A phenylalanine near the target's N terminus, the second of an adjacent pair, is met by side chains from two different helices of a 63-residue minibinder. The target is a TFIIEalpha/SarR/Rpc3 HTH domain-containing protein from a viral metagenome, possibly a single domain of it. Every structure and outcome here is computed, not measured.

The target sequence is: MPILAKHFFGINIADNHTIEQIVLDTLINNSCFNKNELAEQFNIKHPKLEQTLTHLASFGLIKCSKERCCIDENYLSSLSEKLKKMAG

The starting binder is: MSEETKREIRRGLREIQRHLEEGDPEAVPKAFKDLLDRVPPEDKPKVVGLFIFLVMDFLEKNS

Structure prediction before any mutation:
């Protein structure tokens, strides 16, 4: 049974993050993945997949071309910068 | 993943969450690295993913 963030940490994260977890975990483990293969392999509808990818990209976590998405190698720096801006 | 590893991940991520809520985000990178050093290699990718969601959730709630 997959362990959701809310069950693992007591953080109230909506179930929509389950799809984001699957996509992000896939990219962390494979570096890059084809968009259509993501949708087919995990049975994700294309509008939801596009919403998910756009959300992850907005945090600087991934970069997507027309056909595939890859983990941004600087993702930790991107998150760190956003955290610093919020504190400042 | 063992139950011991789950407990270590929970403890480490709760510590990171506390740093964020107390307004000390500069403590987060070291705490994350320290947590990664305590988990087996096969479990590190899961910790990275969970950490990312913790930070994303915090940023969205406090933006």
């Amino acid at each position: 049974m997959p362990i959701l963030a809310k069950h693992f940490f007591g953080i109230n994260i909506a179930d929509n993050h389950t799809i984001e977890q699957i996509v992000l975990d896939t990219l962390i483990n494979n570096s890059c993945f084809n968009k259509n293969e993501l949708a087919e392999q995990f049975n994700i509808k294309h509008p939801k997949l596009e919403q998910t990818l756009t959300h992850l990209a907005s945090f600087g976590l991934i970069k997507c071309s027309k056909e595939r998405c890859c983990i941004d190698e600087n993702y930790l720096s991107s998150l760190s910068e956003k955290l610093k801006k919020m504190a400042g | 993943m063992s139950e011991e590893t789950k407990r270590e991940i929970r403890r480490g991520l709760r510590e990171i969450q506390r740093h964020l809520e107390e307004g000390d985000p500069e403590a987060v990178p070291k705490a994350f690295k320290d947590l990664l050093d305590r988990v087996p290699p096969e479990d590190k990718p899961k910790v990275v993913g969970l950490f990312i969601f913790l930070v994303m959730d915090f940023l969205e709630k406090n933006s």

Binder helix 1 covers target Phe8 and Phe9, and helix 2 reaches target Leu76, Leu83 and Ala87. Helix 3 supplies most of the interface, lying along a largely nonpolar surface that also presents target His17, Glu20, Asp25 and His55. Each variant applies its swaps to the best design so far and is judged against it.

The first variant changes binder Glu26 to Asp and Phe53 to Leu, and the predicted result is a gain in binding. Leu53, on helix 3, keeps the ring's contacts with target His17, Gln21 and Leu24 but not Glu20, while Asp26 on helix 2 newly grazes target Lys84. A compact aliphatic group may suit this partly polar patch, although neither swap can be credited alone. Both are carried forward.

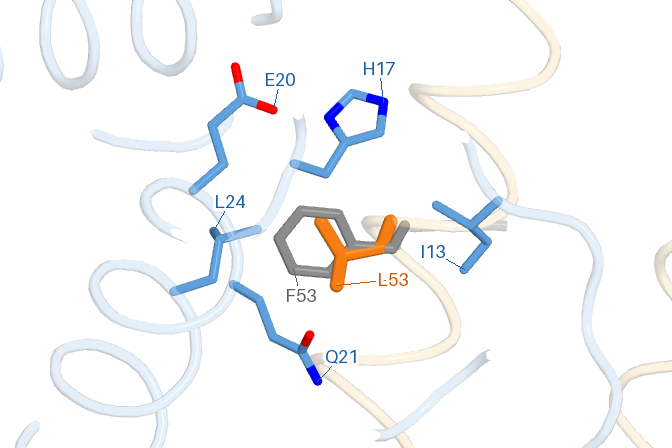
Binder Phe53 (gray) to Leu (orange), with target His17, Glu20, Gln21 and Leu24 in blue. Dashes in these pictures mark polar contacts in a single prediction; the text counts only contacts that most of the models share.

With Leu53 to His and Asp57 to Trp in helix 3, the binder is expected to bind worse. His53 hydrogen-bonds to target Glu20, but Trp57 gives up the aspartate's hydrogen bonds to target His17 and the Ala14 backbone, meeting target Leu4 instead as the binder shifts. The lost polar anchoring may outweigh the new bond.

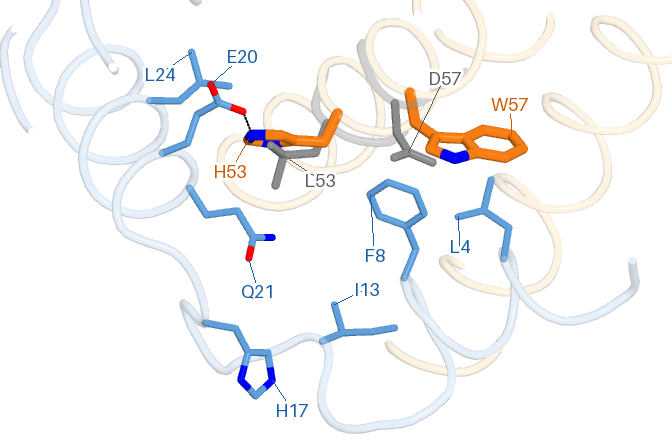
Leu53 to His and Asp57 to Trp, among target Leu4, Phe8, His17 and Glu20.

If Val48 to Met and Leu50 to Ile are applied to helix 3, predicted binding goes down. Residue 48 still lies against target Ile28 and Tyr75, and residue 50 against target Ala5 and Phe9. Other contacts rearrange, with binder Pro25 leaving target Leu83 and binder Phe51 leaving target Leu76, which suggests that the new shapes alter how the helices sit.

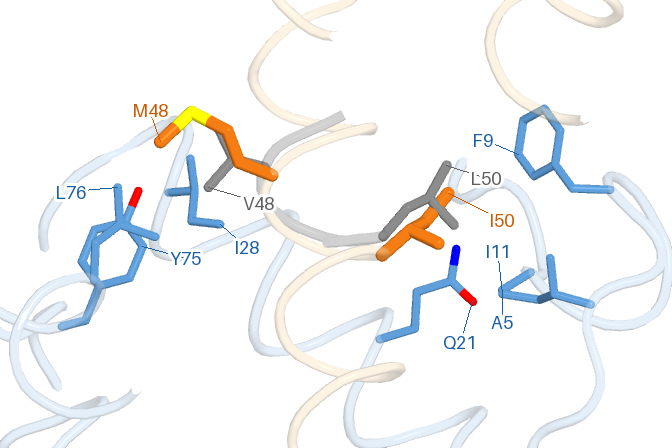
Val48 to Met and Leu50 to Ile, with target Ala5, Phe9, Ile28 and Tyr75.

Lys46 to Arg, early in helix 3, is predicted to leave a poorer binder. Either side chain forms a salt bridge with target Asp25, so the contacts do not explain the loss. Lysine stays.

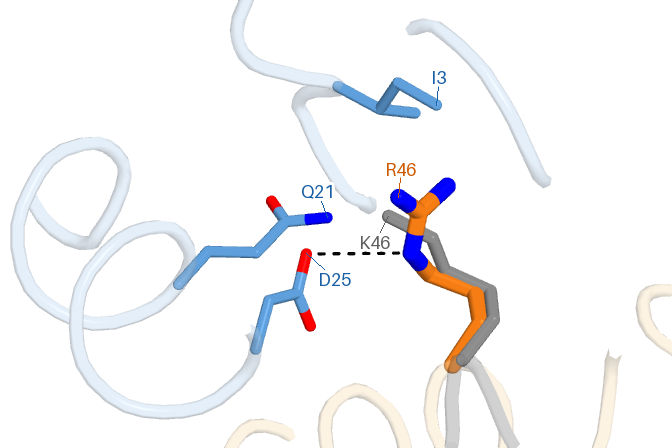
Lys46 to Arg, beside target Ile3, Gln21 and Asp25.

For Glu60 to Ser, late in helix 3, the computed result is a large loss in binding. Glutamate hydrogen-bonds to target His17 and His55 and rests against target Phe59, whereas serine only brushes that ring. Reaching the histidines appears to be worth more than escaping the like charge of nearby target Glu20.

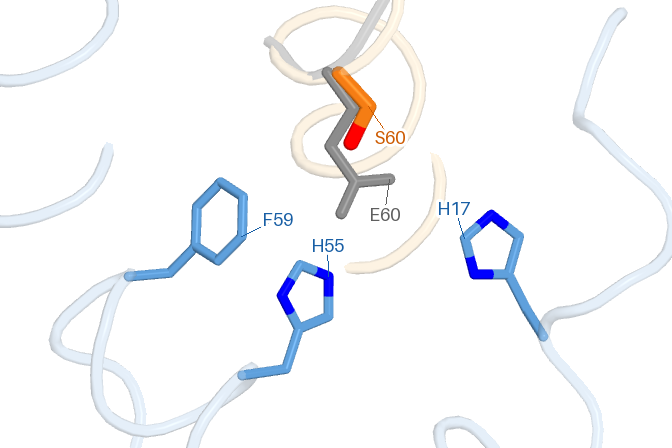
Glu60 to Ser, with target His17, His55 and Phe59.

With Pro25 to Gly in helix 2 and Phe58 to Met in helix 3, the binder is modelled as binding far worse. Glycine retains only a trace of proline's contact with target Leu83 and Ala87, and methionine loses the ring's hold on target Leu83 and Met86. Binder Phe32 and Phe51 also leave target Leu76. Thinner nonpolar cover on the target's C-terminal helix is a likely cause, despite some new contacts nearby.

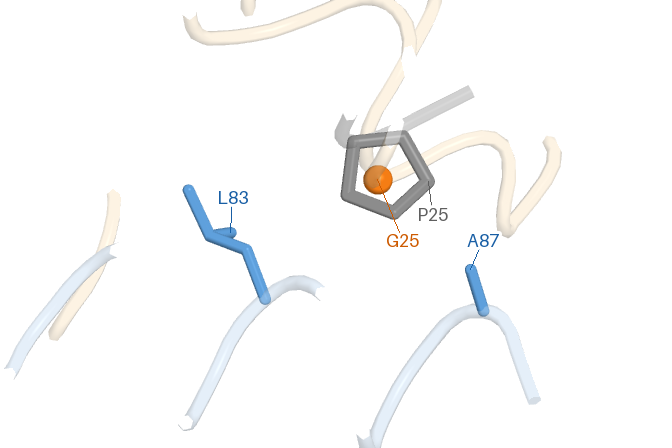
Pro25 to Gly, opposite target Leu83 and Ala87.

If Met56 to Phe is applied in helix 3, computed binding falls. The ring keeps methionine's partners, target Leu56, Phe59 and Leu61, and adds target His17, Glu20 and His55, while binder Glu60 comes off target Phe59. A rigid ring may crowd the polar rim of a pocket that flexible methionine fits, so touching more residues need not help.

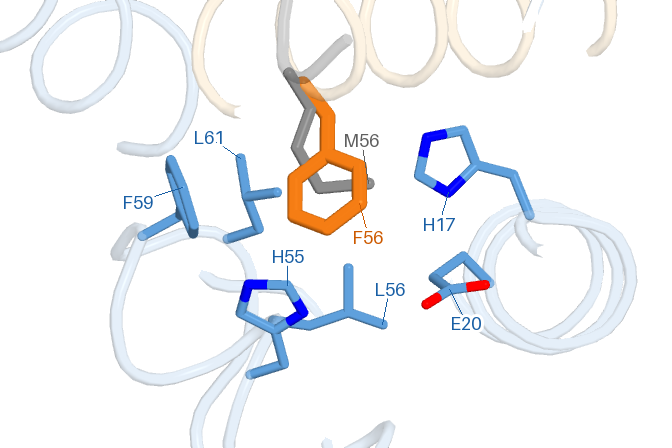
Met56 to Phe, among target His17, Glu20, His55, Leu56, Phe59 and Leu61.

Gln17 to His and Leu20 to Thr, both in helix 1, are predicted to weaken the binder. Position 17 trades faint contacts with target Ile11 and Asn12 for equally faint ones with target Met1 and Phe9. The shorter, more polar threonine loses leucine's contact with target Leu83. The binder also shifts and its Lys46 salt bridge to target Asp25 breaks, so the cost may be spread across the interface.

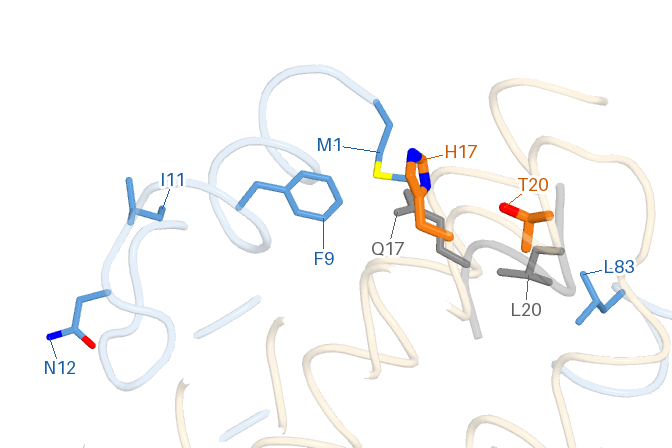
Gln17 to His and Leu20 to Thr, with target Met1, Phe9, Ile11, Asn12 and Leu83.

For the variant with Arg10 to Trp in helix 1 and Asn62 to Tyr in helix 3, the prediction is a large loss. Beforehand, Arg10 lies against target Phe9 and Asn62 against target Met86. With both aromatic replacements the binder cannot be placed reliably, so there are no new contacts to show which swap is responsible.

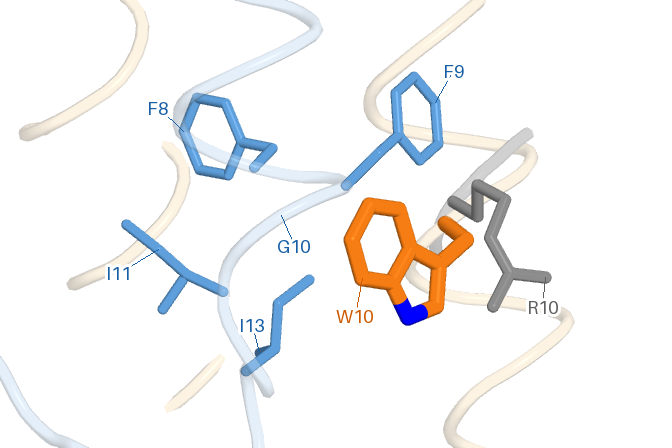
Arg10 to Trp, with target Phe8, Phe9, Gly10, Ile11 and Ile13.

With Lys61 to Phe near the end of helix 3, the binder is expected to bind less well. Lysine skims target Asn12 and Ala14, whereas phenylalanine finds no lasting partner. Elsewhere binder Ile52 gains target Leu79 and binder Pro25 loses target Leu83. The ring probably adds nonpolar surface with nothing to bury it against.

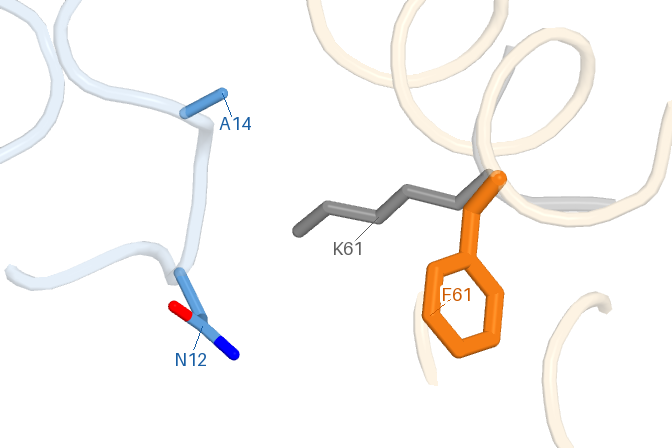
Lys61 to Phe, near target Asn12 and Ala14.

If Glu60 to Arg and Asn62 to Gln are applied to helix 3, predicted binding drops sharply. Gln62 preserves the contact with target Met86, but Arg60 holds nothing steadily, and the hydrogen bonds to target His17 and His55 are gone. Taken with the serine variant, this suggests that position 60 needs a hydrogen-bond acceptor with enough reach, although arginine is not tested alone.

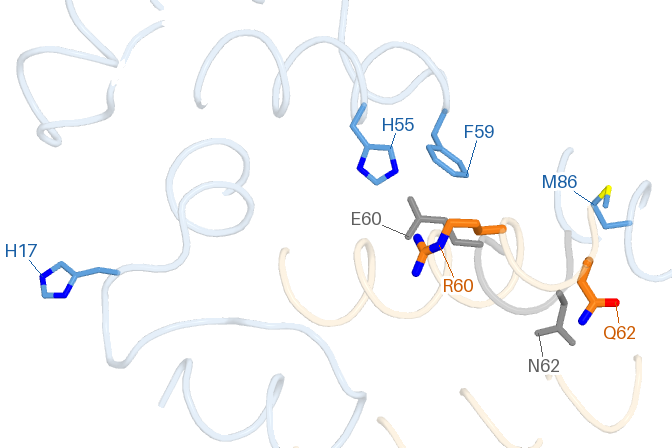
Glu60 to Arg and Asn62 to Gln, with target His17, His55, Phe59 and Met86.

Ile9 to Leu, in helix 1, is predicted to leave a much poorer binder. Both isomers touch target Phe9, and binder Ile52 even gains target Leu79, so the contacts do not account for the loss. Isoleucine's branching may matter to the fit against the ring or within the binder itself.

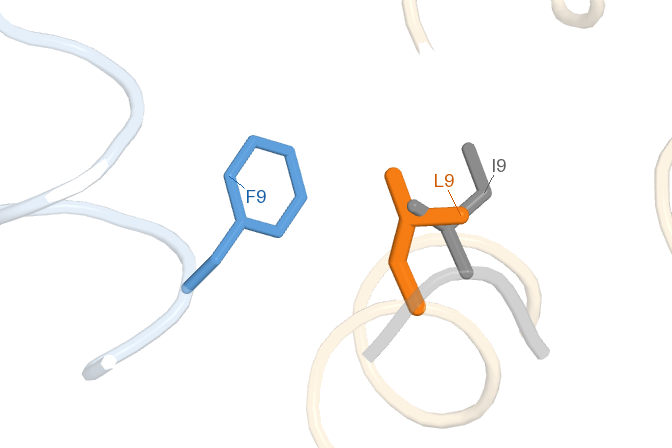
Ile9 to Leu, beside target Phe9.

For Leu53 to Lys with Leu59 to Gln, both in helix 3, the modelled result is a large loss. Leu53 had met target His17, Gln21 and Leu24, and Leu59 had sat among target Phe59, Lys82, Leu83 and Met86. No trustworthy arrangement of the complex emerges. The cost of burying charged or polar groups in place of leucines is a plausible reason, but the two swaps cannot be separated.

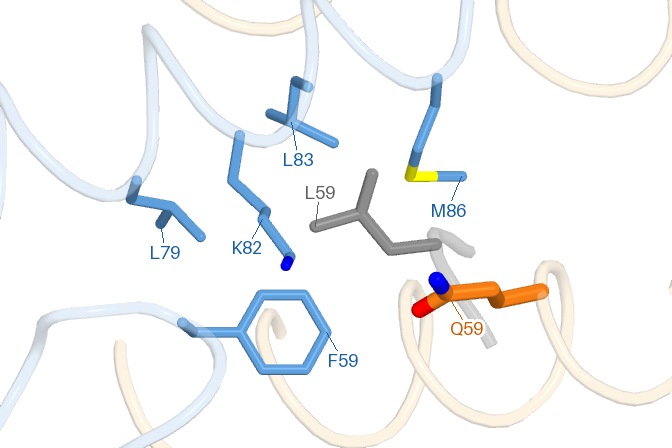
Binder Leu59 to Gln, with target Phe59, Leu79, Lys82, Leu83 and Met86.

With Leu50 to Ile alone, the binder is computed to bind worse. This helix 3 position still meets target Ala5 and Phe9. As in the earlier pairing with Val48 to Met, binder Ile52 gains target Leu79 while binder Pro25 loses target Leu83. The isoleucine is thus enough to cause a loss, perhaps because branching next to the backbone changes the seating of the helix. The effect of Met48 remains unknown.

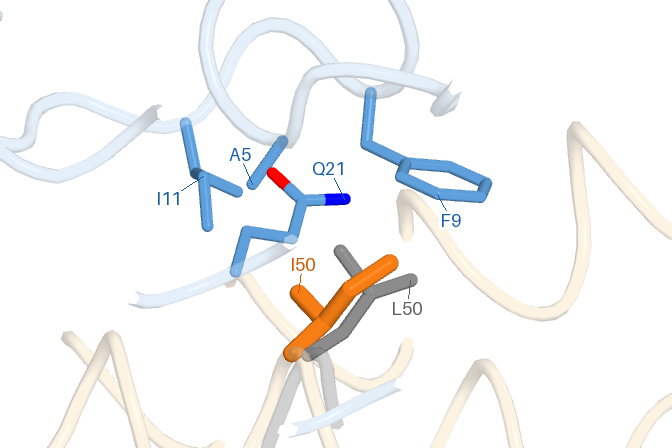
Leu50 to Ile, with target Ala5, Phe9, Ile11 and Gln21.

If Pro29 to Met is applied to helix 2, predicted binding rises greatly. Proline scarcely reaches target Ser80, whereas methionine lies against both Ser80 and Leu76 of the target, and binder Pro25 adds target Lys84. The long, flexible side chain seems to fill space beside the target's C-terminal helix, and removing a proline may also steady helix 2. This variant becomes the best design so far.

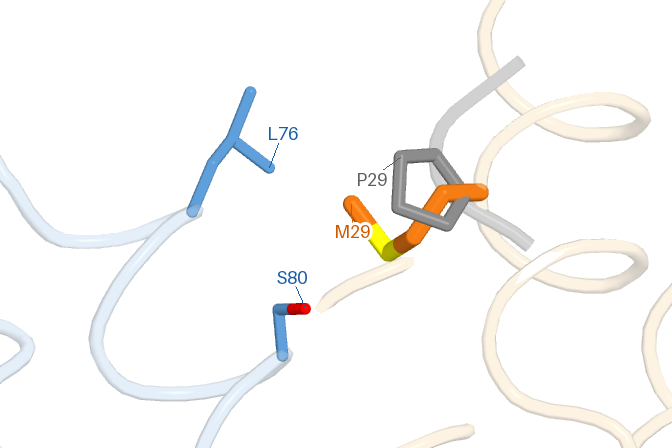
Pro29 to Met, opposite target Leu76 and Ser80.

Against that design, Lys46 to Asp and Leu53 to Val in helix 3 are predicted to give a poorer binder. Lysine's salt bridge to target Asp25 and its hydrogen bond to the backbone of target Ile3 disappear, leaving two carboxylates close together. Valine picks up target Ile13 but loses target Glu20 and Leu24, both touched by leucine in this design. Repulsion and shorter reach could each contribute.

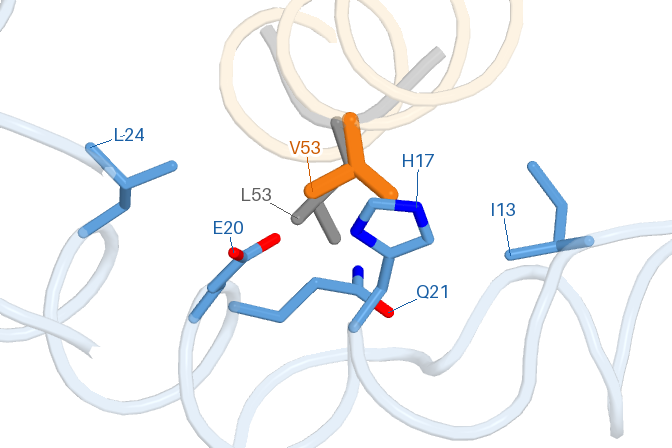
Leu53 to Val, with target Ile13, His17, Glu20, Gln21 and Leu24.

For Arg14 to His in helix 1 with Pro25 to Leu in helix 2, the predicted result is a loss. His14 hydrogen-bonds to the backbone of target Phe9 and Gly10, residues that arginine only grazes, and meets target Ile11. Leu25 keeps target Leu83 and Lys84 but loses Ala87, and binder Glu60 comes close to target Glu20. These changes may outweigh the new bonds, though the contacts give no clear answer.

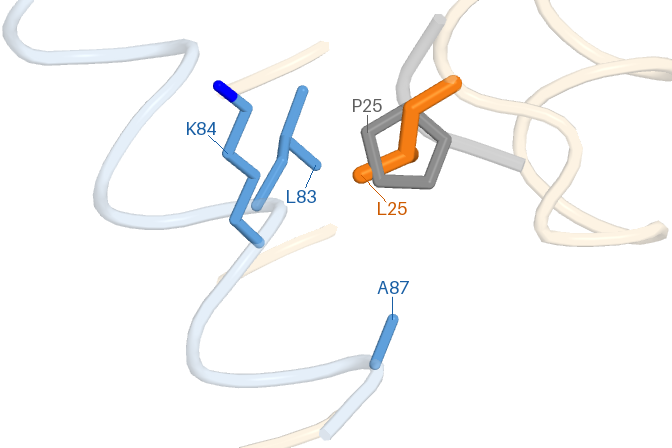
Pro25 to Leu, with target Leu83, Lys84 and Ala87.

With Phe32 to Met in helix 2 and Lys46 to Arg in helix 3, the binder is expected to bind worse. Methionine loses the ring's contact with target Leu76. Arginine keeps the salt bridge to target Asp25 but not the hydrogen bond to target Ile3, and binder Asp57 loses its bond to target His17. Since arginine alone was already unfavorable, the share due to Met32 is uncertain.

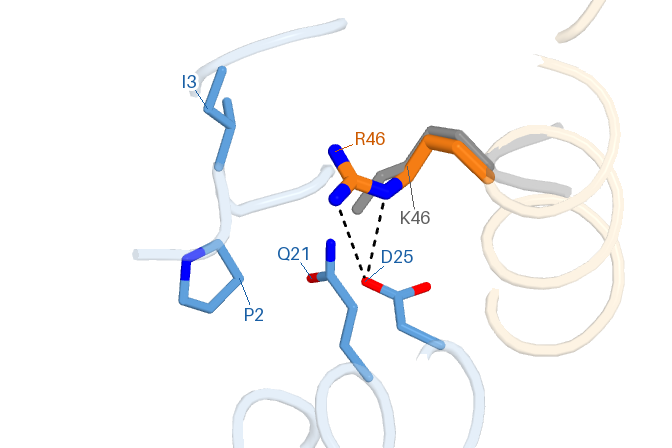
Lys46 to Arg, with target Pro2, Ile3, Gln21 and Asp25.

The best design overall carries Glu26 to Asp, Pro29 to Met and Phe53 to Leu. It is predicted to bind far better than the starting binder, and its interface is modelled with confidence.

Its sequence is: MSEETKREIRRGLREIQRHLEEGDPDAVMKAFKDLLDRVPPEDKPKVVGLFILLVMDFLEKNS

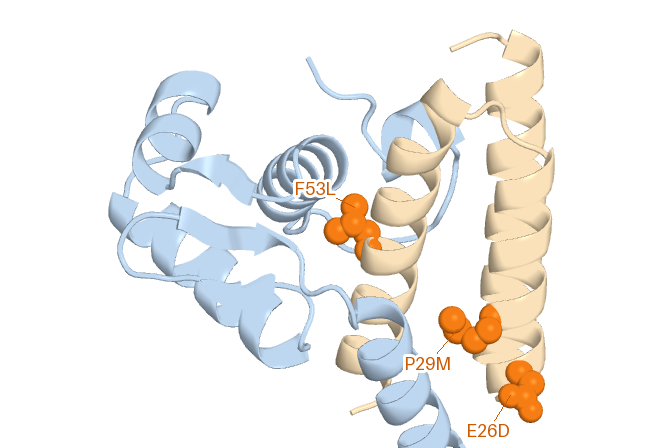
The final complex, with the target pale blue, the binder pale orange and the side chains that differ from the start as orange spheres.

The predictions favor a binder whose helix 3 presents a closely fitted nonpolar face, made of Val48, Leu50, Phe51, Ile52, Leu53, Val55, Met56, Phe58 and Leu59. Single swaps support leucine over isoleucine at 50 and methionine over phenylalanine at 56, while the others rest on paired swaps or on contacts alone. On one flank, target Phe9 is covered by helix 1, with isoleucine strongly preferred to leucine at binder position 9. On the other, the target helix from Leu76 to Ala87 is covered by binder Leu20, Pro25, Met29 and Phe32, and methionine at 29 gives the clearest predicted gain.

Around this core, the predictions favor specific polar partners: binder Lys46 for target Asp25, binder Glu60 for target His17 and His55, and, less directly tested, binder Asp57 for target His17 and the Ala14 backbone. They argue against removing the carboxylate at 60 or adding a ring at 61. Paired swaps further caution against an acid facing target Asp25, polar replacements for the interface leucines, and thinner cover over target Leu83. Even lysine to arginine, or an exchange of leucine and isoleucine, can lower predicted binding, so this target appears to ask for the shape of a side chain as well as its chemical class.